Client: The target is a homing endonuclease LAGLIDADG domain-containing protein from a Hadesarchaea archaeon.

Target sequence: MYQKERDWILGYLEAKGSFTLNMVRAKDRLYQNPAFFLSQKEREPLLLLRDLTGWGEVRKVGRLYRWEIRRKREVMMLLEFLEGGFRTPTKRRQYEKWKEAVLQWKQRGRS

Starting antibody Fv, numbered sequentially along its heavy (H:) and light (L:) chains: VH: QVQLVQSGPEVKKPGTSMKISCKASGFKSKVNDVQWVRQARGQRLEWIGWIGKKLDMTNYAQKFQERVTITRDMSTSTAYMELSSLRSEDTAVYYCAAPGVAGRFLAYWGQGTLVTVSS VL: DIQMTQSPSSLSASVGDRVTITCRASQSGSYPVNWYQQKPGRAPKLLIYASRFIQSGVPSRFSGSGSGTDFTLTISSLQPEDFATYYCQQRHGDLETFGQGTKLEIK

Co-folded model of the target and the binder:
Amino acid sequence: MYQKERDWILGYLEAKGSFTLNMVRAKDRLYQNPAFFLSQKEREPLLLLRDLTGWGEVRKVGRLYRWEIRRKREVMMLLEFLEGGFRTPTKRRQYEKWKEAVLQWKQRGRS
Amino acid sequence: QVQLVQSGPEVKKPGTSMKISCKASGFKSKVNDVQWVRQARGQRLEWIGWIGKKLDMTNYAQKFQERVTITRDMSTSTAYMELSSLRSEDTAVYYCAAPGVAGRFLAYWGQGTLVTVSS
Amino acid sequence: DIQMTQSPSSLSASVGDRVTITCRASQSGSYPVNWYQQKPGRAPKLLIYASRFIQSGVPSRFSGSGSGTDFTLTISSLQPEDFATYYCQQRHGDLETFGQGTKLEIK
Repeated sequence: MYQKERDWILGYLEAKGSFTLNMVRAKDRLYQNPAFFLSQKEREPLLLLRDLTGWGEVRKVGRLYRWEIRRKREVMMLLEFLEGGFRTPTKRRQYEKWKEAVLQWKQRGRS
Repeated sequence: QVQLVQSGPEVKKPGTSMKISCKASGFKSKVNDVQWVRQARGQRLEWIGWIGKKLDMTNYAQKFQERVTITRDMSTSTAYMELSSLRSEDTAVYYCAAPGVAGRFLAYWGQGTLVTVSS
Repeated sequence: DIQMTQSPSSLSASVGDRVTITCRASQSGSYPVNWYQQKPGRAPKLLIYASRFIQSGVPSRFSGSGSGTDFTLTISSLQPEDFATYYCQQRHGDLETFGQGTKLEIK
């Protein structure tokens, strides 16, 4: 990927992206299955993000479109992409909490 | 000047292992995602697997899962691909390739390494 | 397994011709396709990424389009250096799959 496209994607994700932690029960334990969502009114920028990264799916959610990255390996690729990329303290803090969940998810060995 | 430079050709006997290096230079990052692809004579390109740049995450095609190991040395910006239990059908040109920072399109390719497996 | 099928598997054409090569994925997933050119004894060269973007240094006579399961590579005016084998490639989940190739030969 070209540096201009990388910088554009990082800025877009920092401004509009959402780290999510989905709680899943397996046997007697609760686990966090992390995902990443980005919503907006226009579909075309989300399709561009999907096409340039090769990650996620775009679906309609109410009156918005949402780019959803949920597959374990795609979430891990996103983690590597985002590492060290965010500048605002709030987004970095959200990323670090989410990163912890992704690394725990990796260790469970599930796809 | 972005380059991927691979180790030289190898001639191997069946049942042995081979290990190819792929040194990256000219990239903004010390190490990038590295993918491995092979091509037997007259055949299509065949994806083997990849290694991620920071977490050493690997993913292998099912065909190679039991025999391939992809590793890296960050200090030398070099990735390695080792294939064990070699057979004659493993004779091919092996390429490393890199997509840059993100994505799966293979923008940069090594020059290729011919591995010949014969008794 | 997901398969990528290219059409035609070989093609003869003259300099100046417009050439279209197609690639069909066995499953729909709205995933993009990349296109590569390979000359004998050489590594593949990326031409088109994300179905439609021209790689830096690639001549503007190359273009890509398509979505769903059907994708095309077009060469608007064939040049002597364009005689090569062309491969499409798509990611399906965590796996990369290449088409079987289309050999483009001089007529």

Consultant: All structures and binding effects here come from computation rather than measurement.

Client: What does the first trial, H:P99R/L:Y31P, do?

Consultant: It is expected to reduce affinity, so the start remains the running best. L:Y31 in CDR-L1 hydrogen-bonds to target E57, which proline cannot mimic, while H:P99 in CDR-H3 has no stable contact. The variant cannot be placed reliably on the target, and either edit could be responsible.

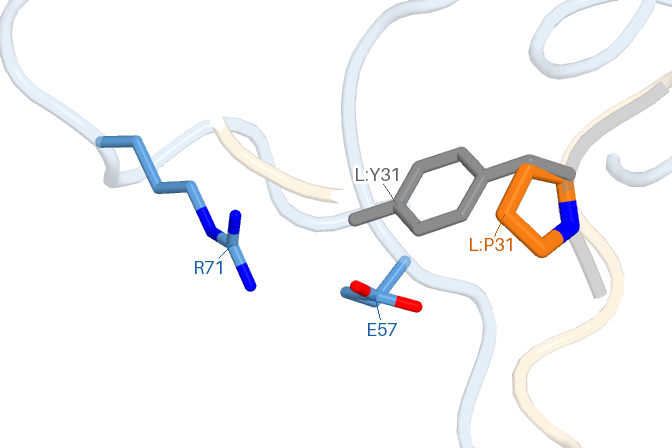
L:Y31P near target E57 and R71, with the old side chain gray, the new one orange and target residues blue, as in all close-ups. Each close-up shows one of several predicted models, with close polar atoms joined by dashes; a bond that most other predictions lack is treated as absent in the text.

Client: What about H:L55W in CDR-H2?

Consultant: Predicted affinity rises, and the edit is kept. Leucine offers only a backbone hydrogen bond to target K106. Tryptophan retains that and lies against target L79, E80, E83, K99 and L103. Its broad ring probably covers nonpolar surface that leucine leaves exposed, including the carbon stems of charged side chains.

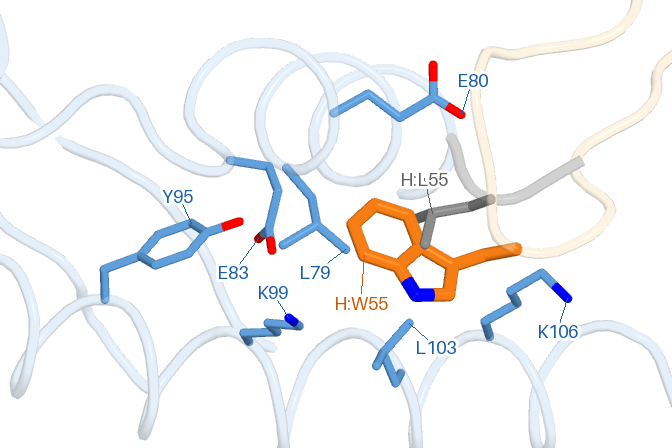
H:L55W among target L79, E80, E83, Y95, K99, L103 and K106.

Client: And H:G103L/H:Y108V, both in CDR-H3?

Consultant: The pair is superior by the score and becomes the running best. H:L103 reaches target L52 and T53, where glycine had no lasting contact, while H:V108 gives up tyrosine's packing on target Y2. The added hydrophobic contact is a plausible cause, but the edits are not separated.

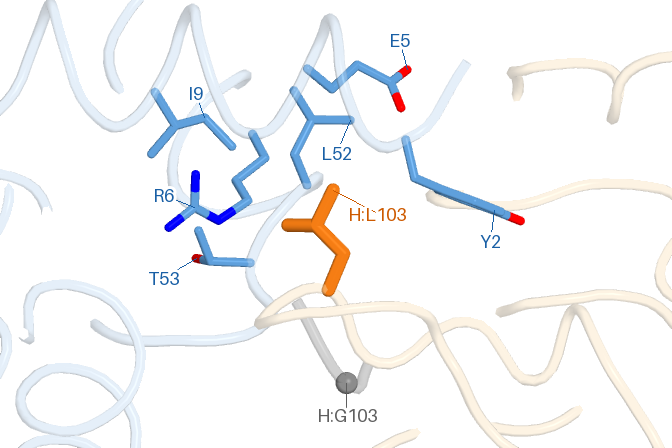
H:G103L with target Y2, E5, R6, I9, L52 and T53, the old binder overlaid on the new pose.

Client: How does H:M57L fare?

Consultant: Predicted affinity hardly moves, so methionine stays. Both side chains rest on target M76 and E80. Leucine adds target K106, but L:R91 loses a hydrogen bond to the target G54 backbone. Either hydrophobic residue seems to suit this CDR-H2 position.

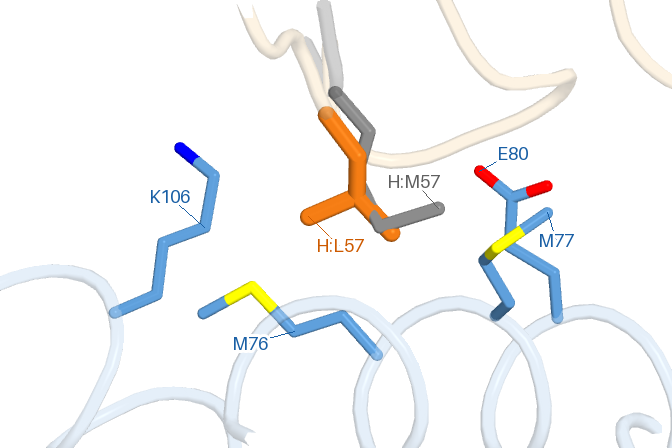
H:M57L beside target M76, M77, E80 and K106.

Client: What happens with H:V31R in CDR-H1?

Consultant: It is expected to hurt and is dropped. Neither residue holds a contact with the target, but the backbone hydrogen bond from H:K53 to target E80 disappears, suggesting an indirect effect on the neighboring loop.

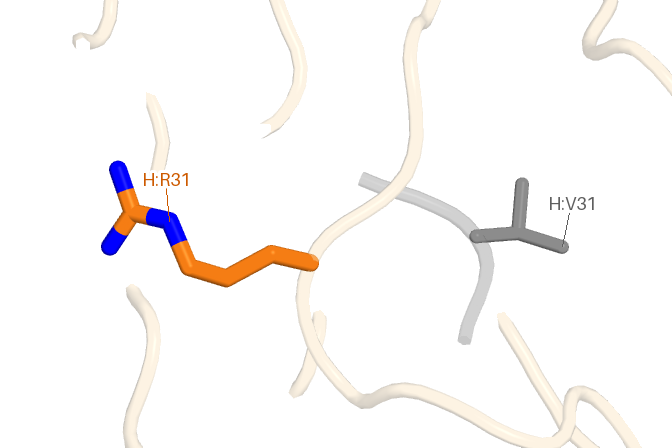
H:V31R, the old binder overlaid on the new pose, with no target residue near enough to draw.

Client: What about L:Q55V in CDR-L2?

Consultant: The two are level by the score, and the running best stands. Valine loses glutamine's hydrogen bond and packing with target Y2, while L:R91 gains a bond to the target T53 backbone. Glutamine's contacts appear dispensable, or their loss is offset.

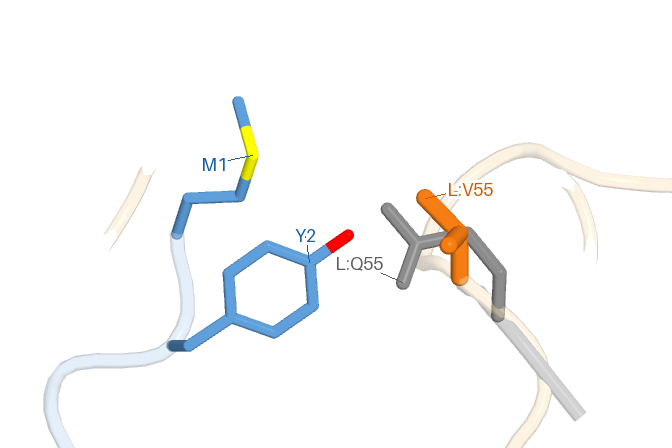
L:Q55V near target M1 and Y2.

Client: And the framework edit L:Y49W?

Consultant: Predicted affinity falls, so tyrosine stays. It packs against target E5 and L52 and hydrogen-bonds to E5. Tryptophan keeps the packing and adds target Y2, but that bond goes, as does the contact of L:A50 with target D51. The extra bulk seems a poor trade for a well-placed hydroxyl.

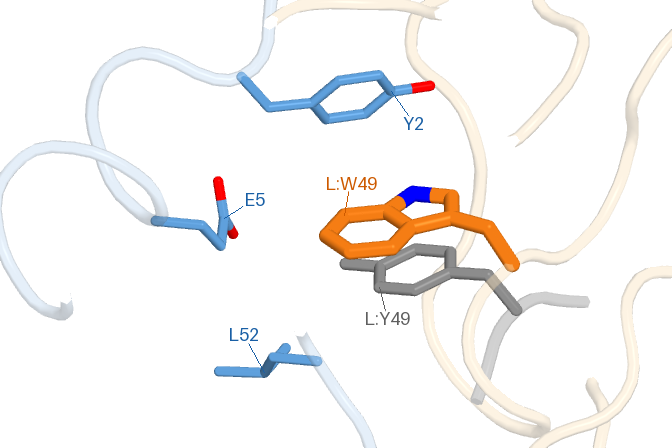
L:Y49W with target Y2, E5 and L52.

Client: What does L:G93E do in CDR-L3?

Consultant: No clear change in affinity is expected, and it is not adopted. Like glycine, glutamate only grazes target R71, so the opposite charges form no salt bridge. L:S30 also loses its backbone hydrogen bond to target R50.

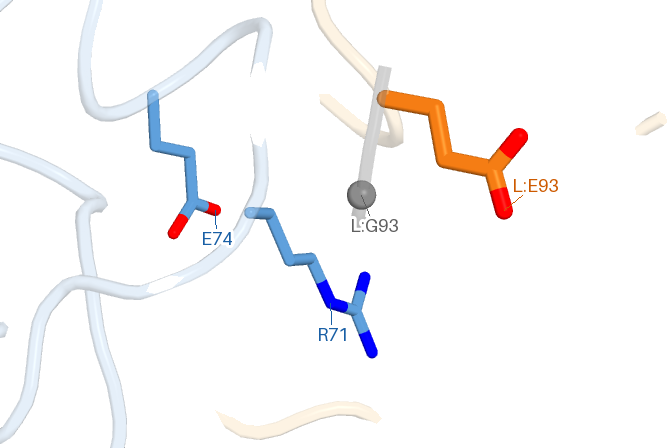
L:G93E near target R71 and E74.

Client: How about L:P32L in CDR-L1?

Consultant: It is inferior by the score and is set aside. Both residues sit against target D51, but L:F53 loses contact with target L52. The larger side chain may push the light chain out of position.

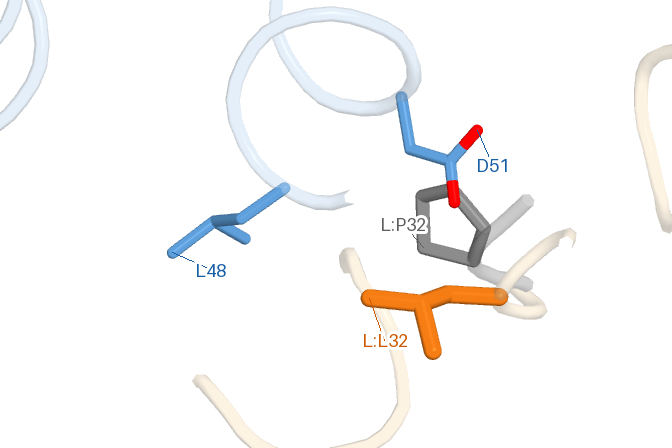
L:P32L with target L48 and D51, the old binder overlaid on the new pose.

Client: And H:A102G in CDR-H3?

Consultant: It is expected to enhance affinity and carries forward. Alanine presses on target W55, whereas glycine merely brushes target W55 and F81. Elsewhere, L:D94 gains a salt bridge with target R73 and L:P32 meets target G54, though L:R91 loses its bond there. Removing the methyl may let the Fv settle more favorably.

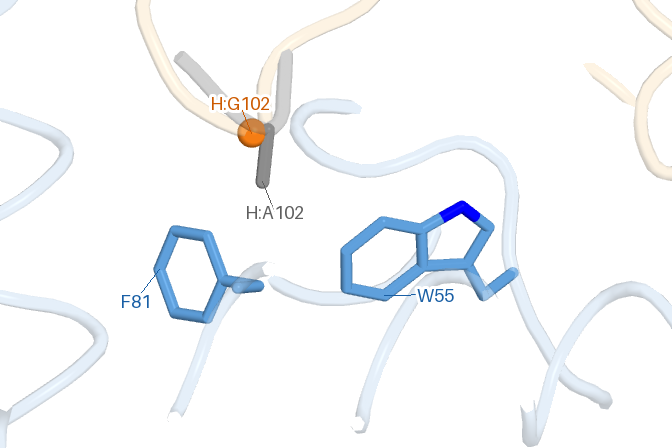
H:A102G beside target W55 and F81.

Client: What comes of H:R104G/L:Y49S?

Consultant: Predicted affinity falls sharply, and both are discarded. H:R104 in CDR-H3 lies against target M77, while glycine just skims target T53. Serine loses the contacts of L:Y49 with target E5 and L52, probably being too short to reach. The bridge from L:D94 to target R73 also goes. The cost cannot be divided between the edits.

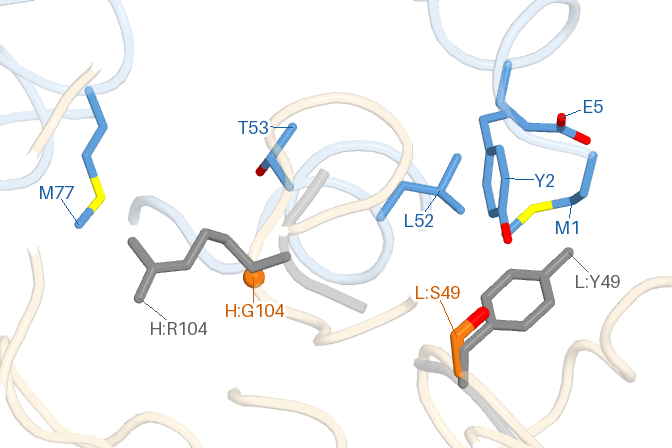
L:Y49S and H:R104G with target M1, Y2, E5, L52, T53 and M77.

Client: What about H:V31R/L:S30G/L:H92R?

Consultant: The set is expected to hurt badly, so the running best holds. Beforehand, L:S30 touches target R50 and bonds to it through the backbone, while L:H92 in CDR-L3 grazes target R71. Afterwards there is no dependable pose to interpret. H:V31R is unfavorable alone, but may not account for the whole drop.

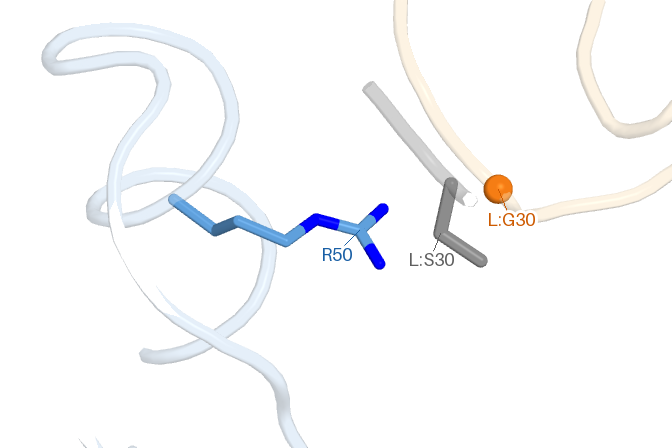
L:S30G beside target R50.

Client: And H:D33Y in CDR-H1?

Consultant: This is expected to reduce affinity, and aspartate stays. Tyrosine removes a negative charge near target E80 and packs against target M77, but H:A107 loses target Y2 and L:P32 loses target G54. The ring may shift the Fv enough to outweigh the local gain.

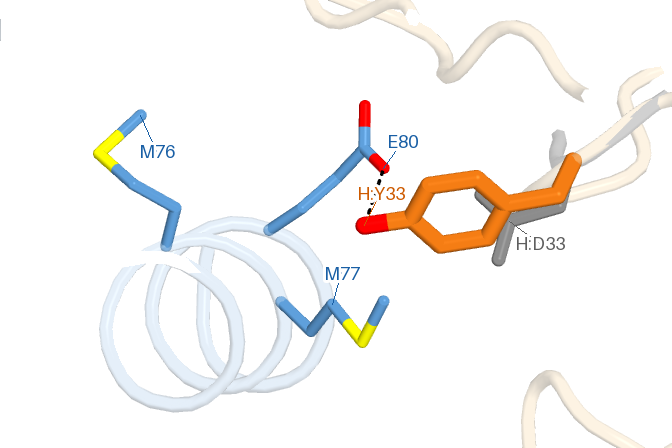
H:D33Y with target M76, M77 and E80.

Client: How does H:V108Y/L:P32A/L:H92R do?

Consultant: Predicted affinity rises, giving a new running best. The restored H:Y108 lightly touches target Y2. L:A32 keeps target D51 but loses G54, and L:R92 puts a like charge near target R71. Meanwhile, L:G93 gains a backbone-to-backbone hydrogen bond with target G54, H:V101 reaches target Y2, and L:Y31 reaches target R50. The loops may seat better, though no single edit can take the credit.

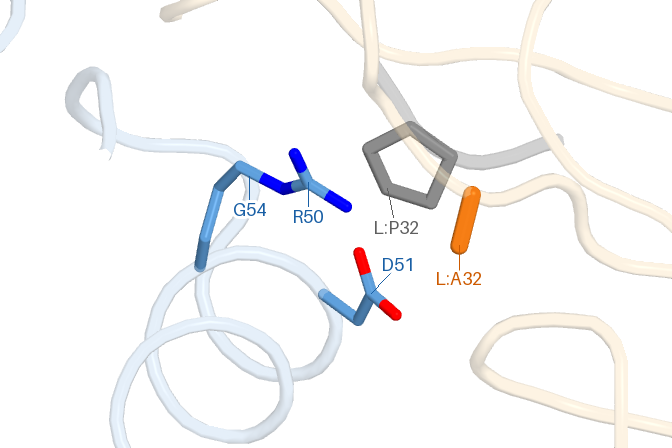
L:P32A with target R50, D51 and G54.

Client: What about L:Q55G?

Consultant: It is expected to help and is retained. Glycine gives up glutamine's hydrogen bond and most of its contact with target Y2, while H:W55 gains packing on target K99 and H:M57 on target E80. Since valine here is neutral, glycine's extra room or flexibility may matter, but the local contacts do not explain the gain.

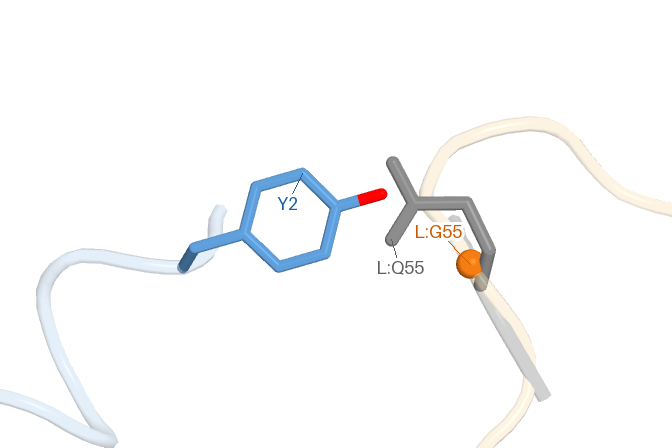
L:Q55G beside target Y2.

Client: And L:A32R?

Consultant: By the score it is inferior, so alanine stays. Arginine adds a salt bridge with target D51 but approaches the positive target R50. H:W50, L:Y31 and L:A50 lose packing on target M77, G54 and D51, respectively. As with leucine, the site seems too tight.

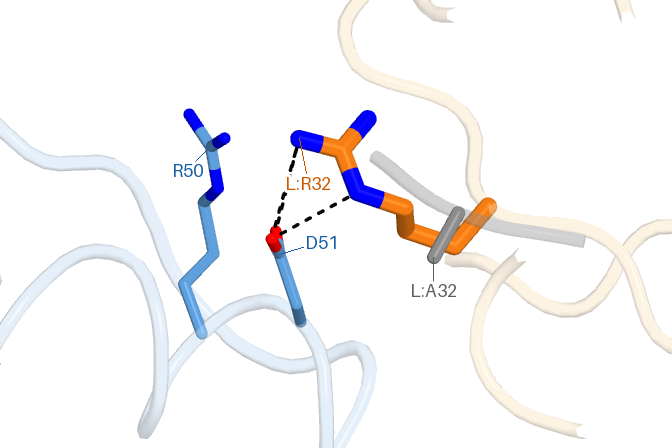
L:A32R with target R50 and D51.

Client: What does H:N32H do in CDR-H1?

Consultant: Predicted affinity is about the same, and the edit is not kept. Asparagine has no persistent contact, and histidine only brushes target R6 and E80. H:K53 is no longer near the like-charged target R6, with no evident benefit.

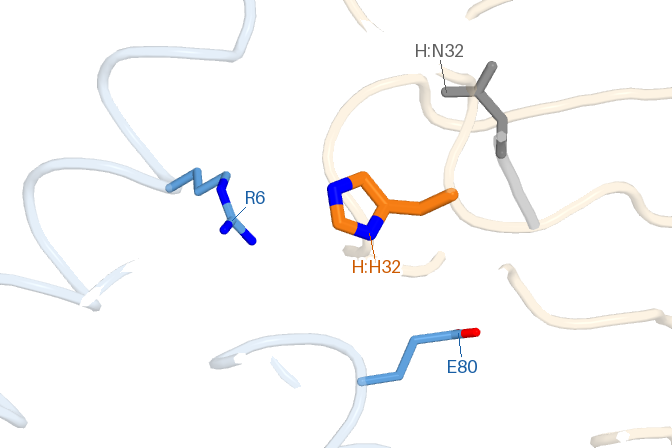
H:N32H near target R6 and E80.

Client: Which design is best overall?

Consultant: The one carrying H:L55W/H:A102G/H:G103L/L:P32A/L:Q55G/L:H92R. It is far superior to the start by the score, with a confidently modelled interface.

Its sequence is: VH: QVQLVQSGPEVKKPGTSMKISCKASGFKSKVNDVQWVRQARGQRLEWIGWIGKKWDMTNYAQKFQERVTITRDMSTSTAYMELSSLRSEDTAVYYCAAPGVGLRFLAYWGQGTLVTVSS VL: DIQMTQSPSSLSASVGDRVTITCRASQSGSYAVNWYQQKPGRAPKLLIYASRFIGSGVPSRFSGSGSGTDFTLTISSLQPEDFATYYCQQRRGDLETFGQGTKLEIK

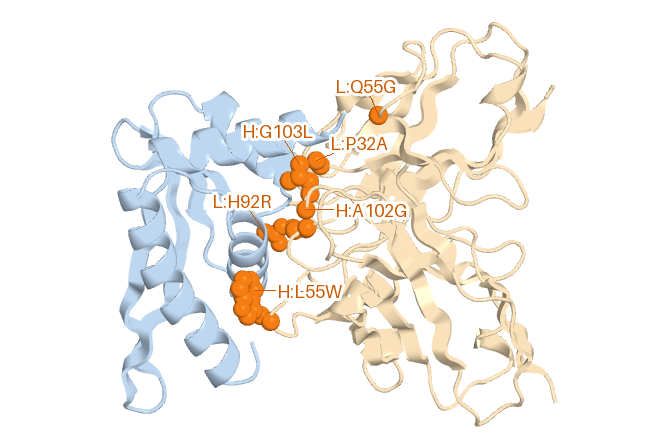
The whole final complex, with the target pale blue, the binder pale orange and side chains that differ from the start as orange spheres.

Client: What does this target want from a binder?

Consultant: The predictions favor a large aromatic at H:55 against target L79, K99 and L103, and a medium hydrophobic residue at H:57 against target M76. They favor tyrosine at L:49, which both packs on and hydrogen-bonds to target E5.

The best model also has H:L103 against target I9, T53 and F81, L:Y31 bonded to target E57, and H:V101, H:F105 and H:A107 around target Y2. Salt bridges join L:R52 to target D51, L:D94 to target R73 and H:K54 to target E83. None of these is tested alone.

Elsewhere the predictions favor small residues: glycine at H:102 and L:55, and alanine or proline at L:32. They argue against bulk at L:32, tyrosine at H:33, arginine at H:31 and replacing L:Y49, since a new contact at one position can cost existing ones across the interface.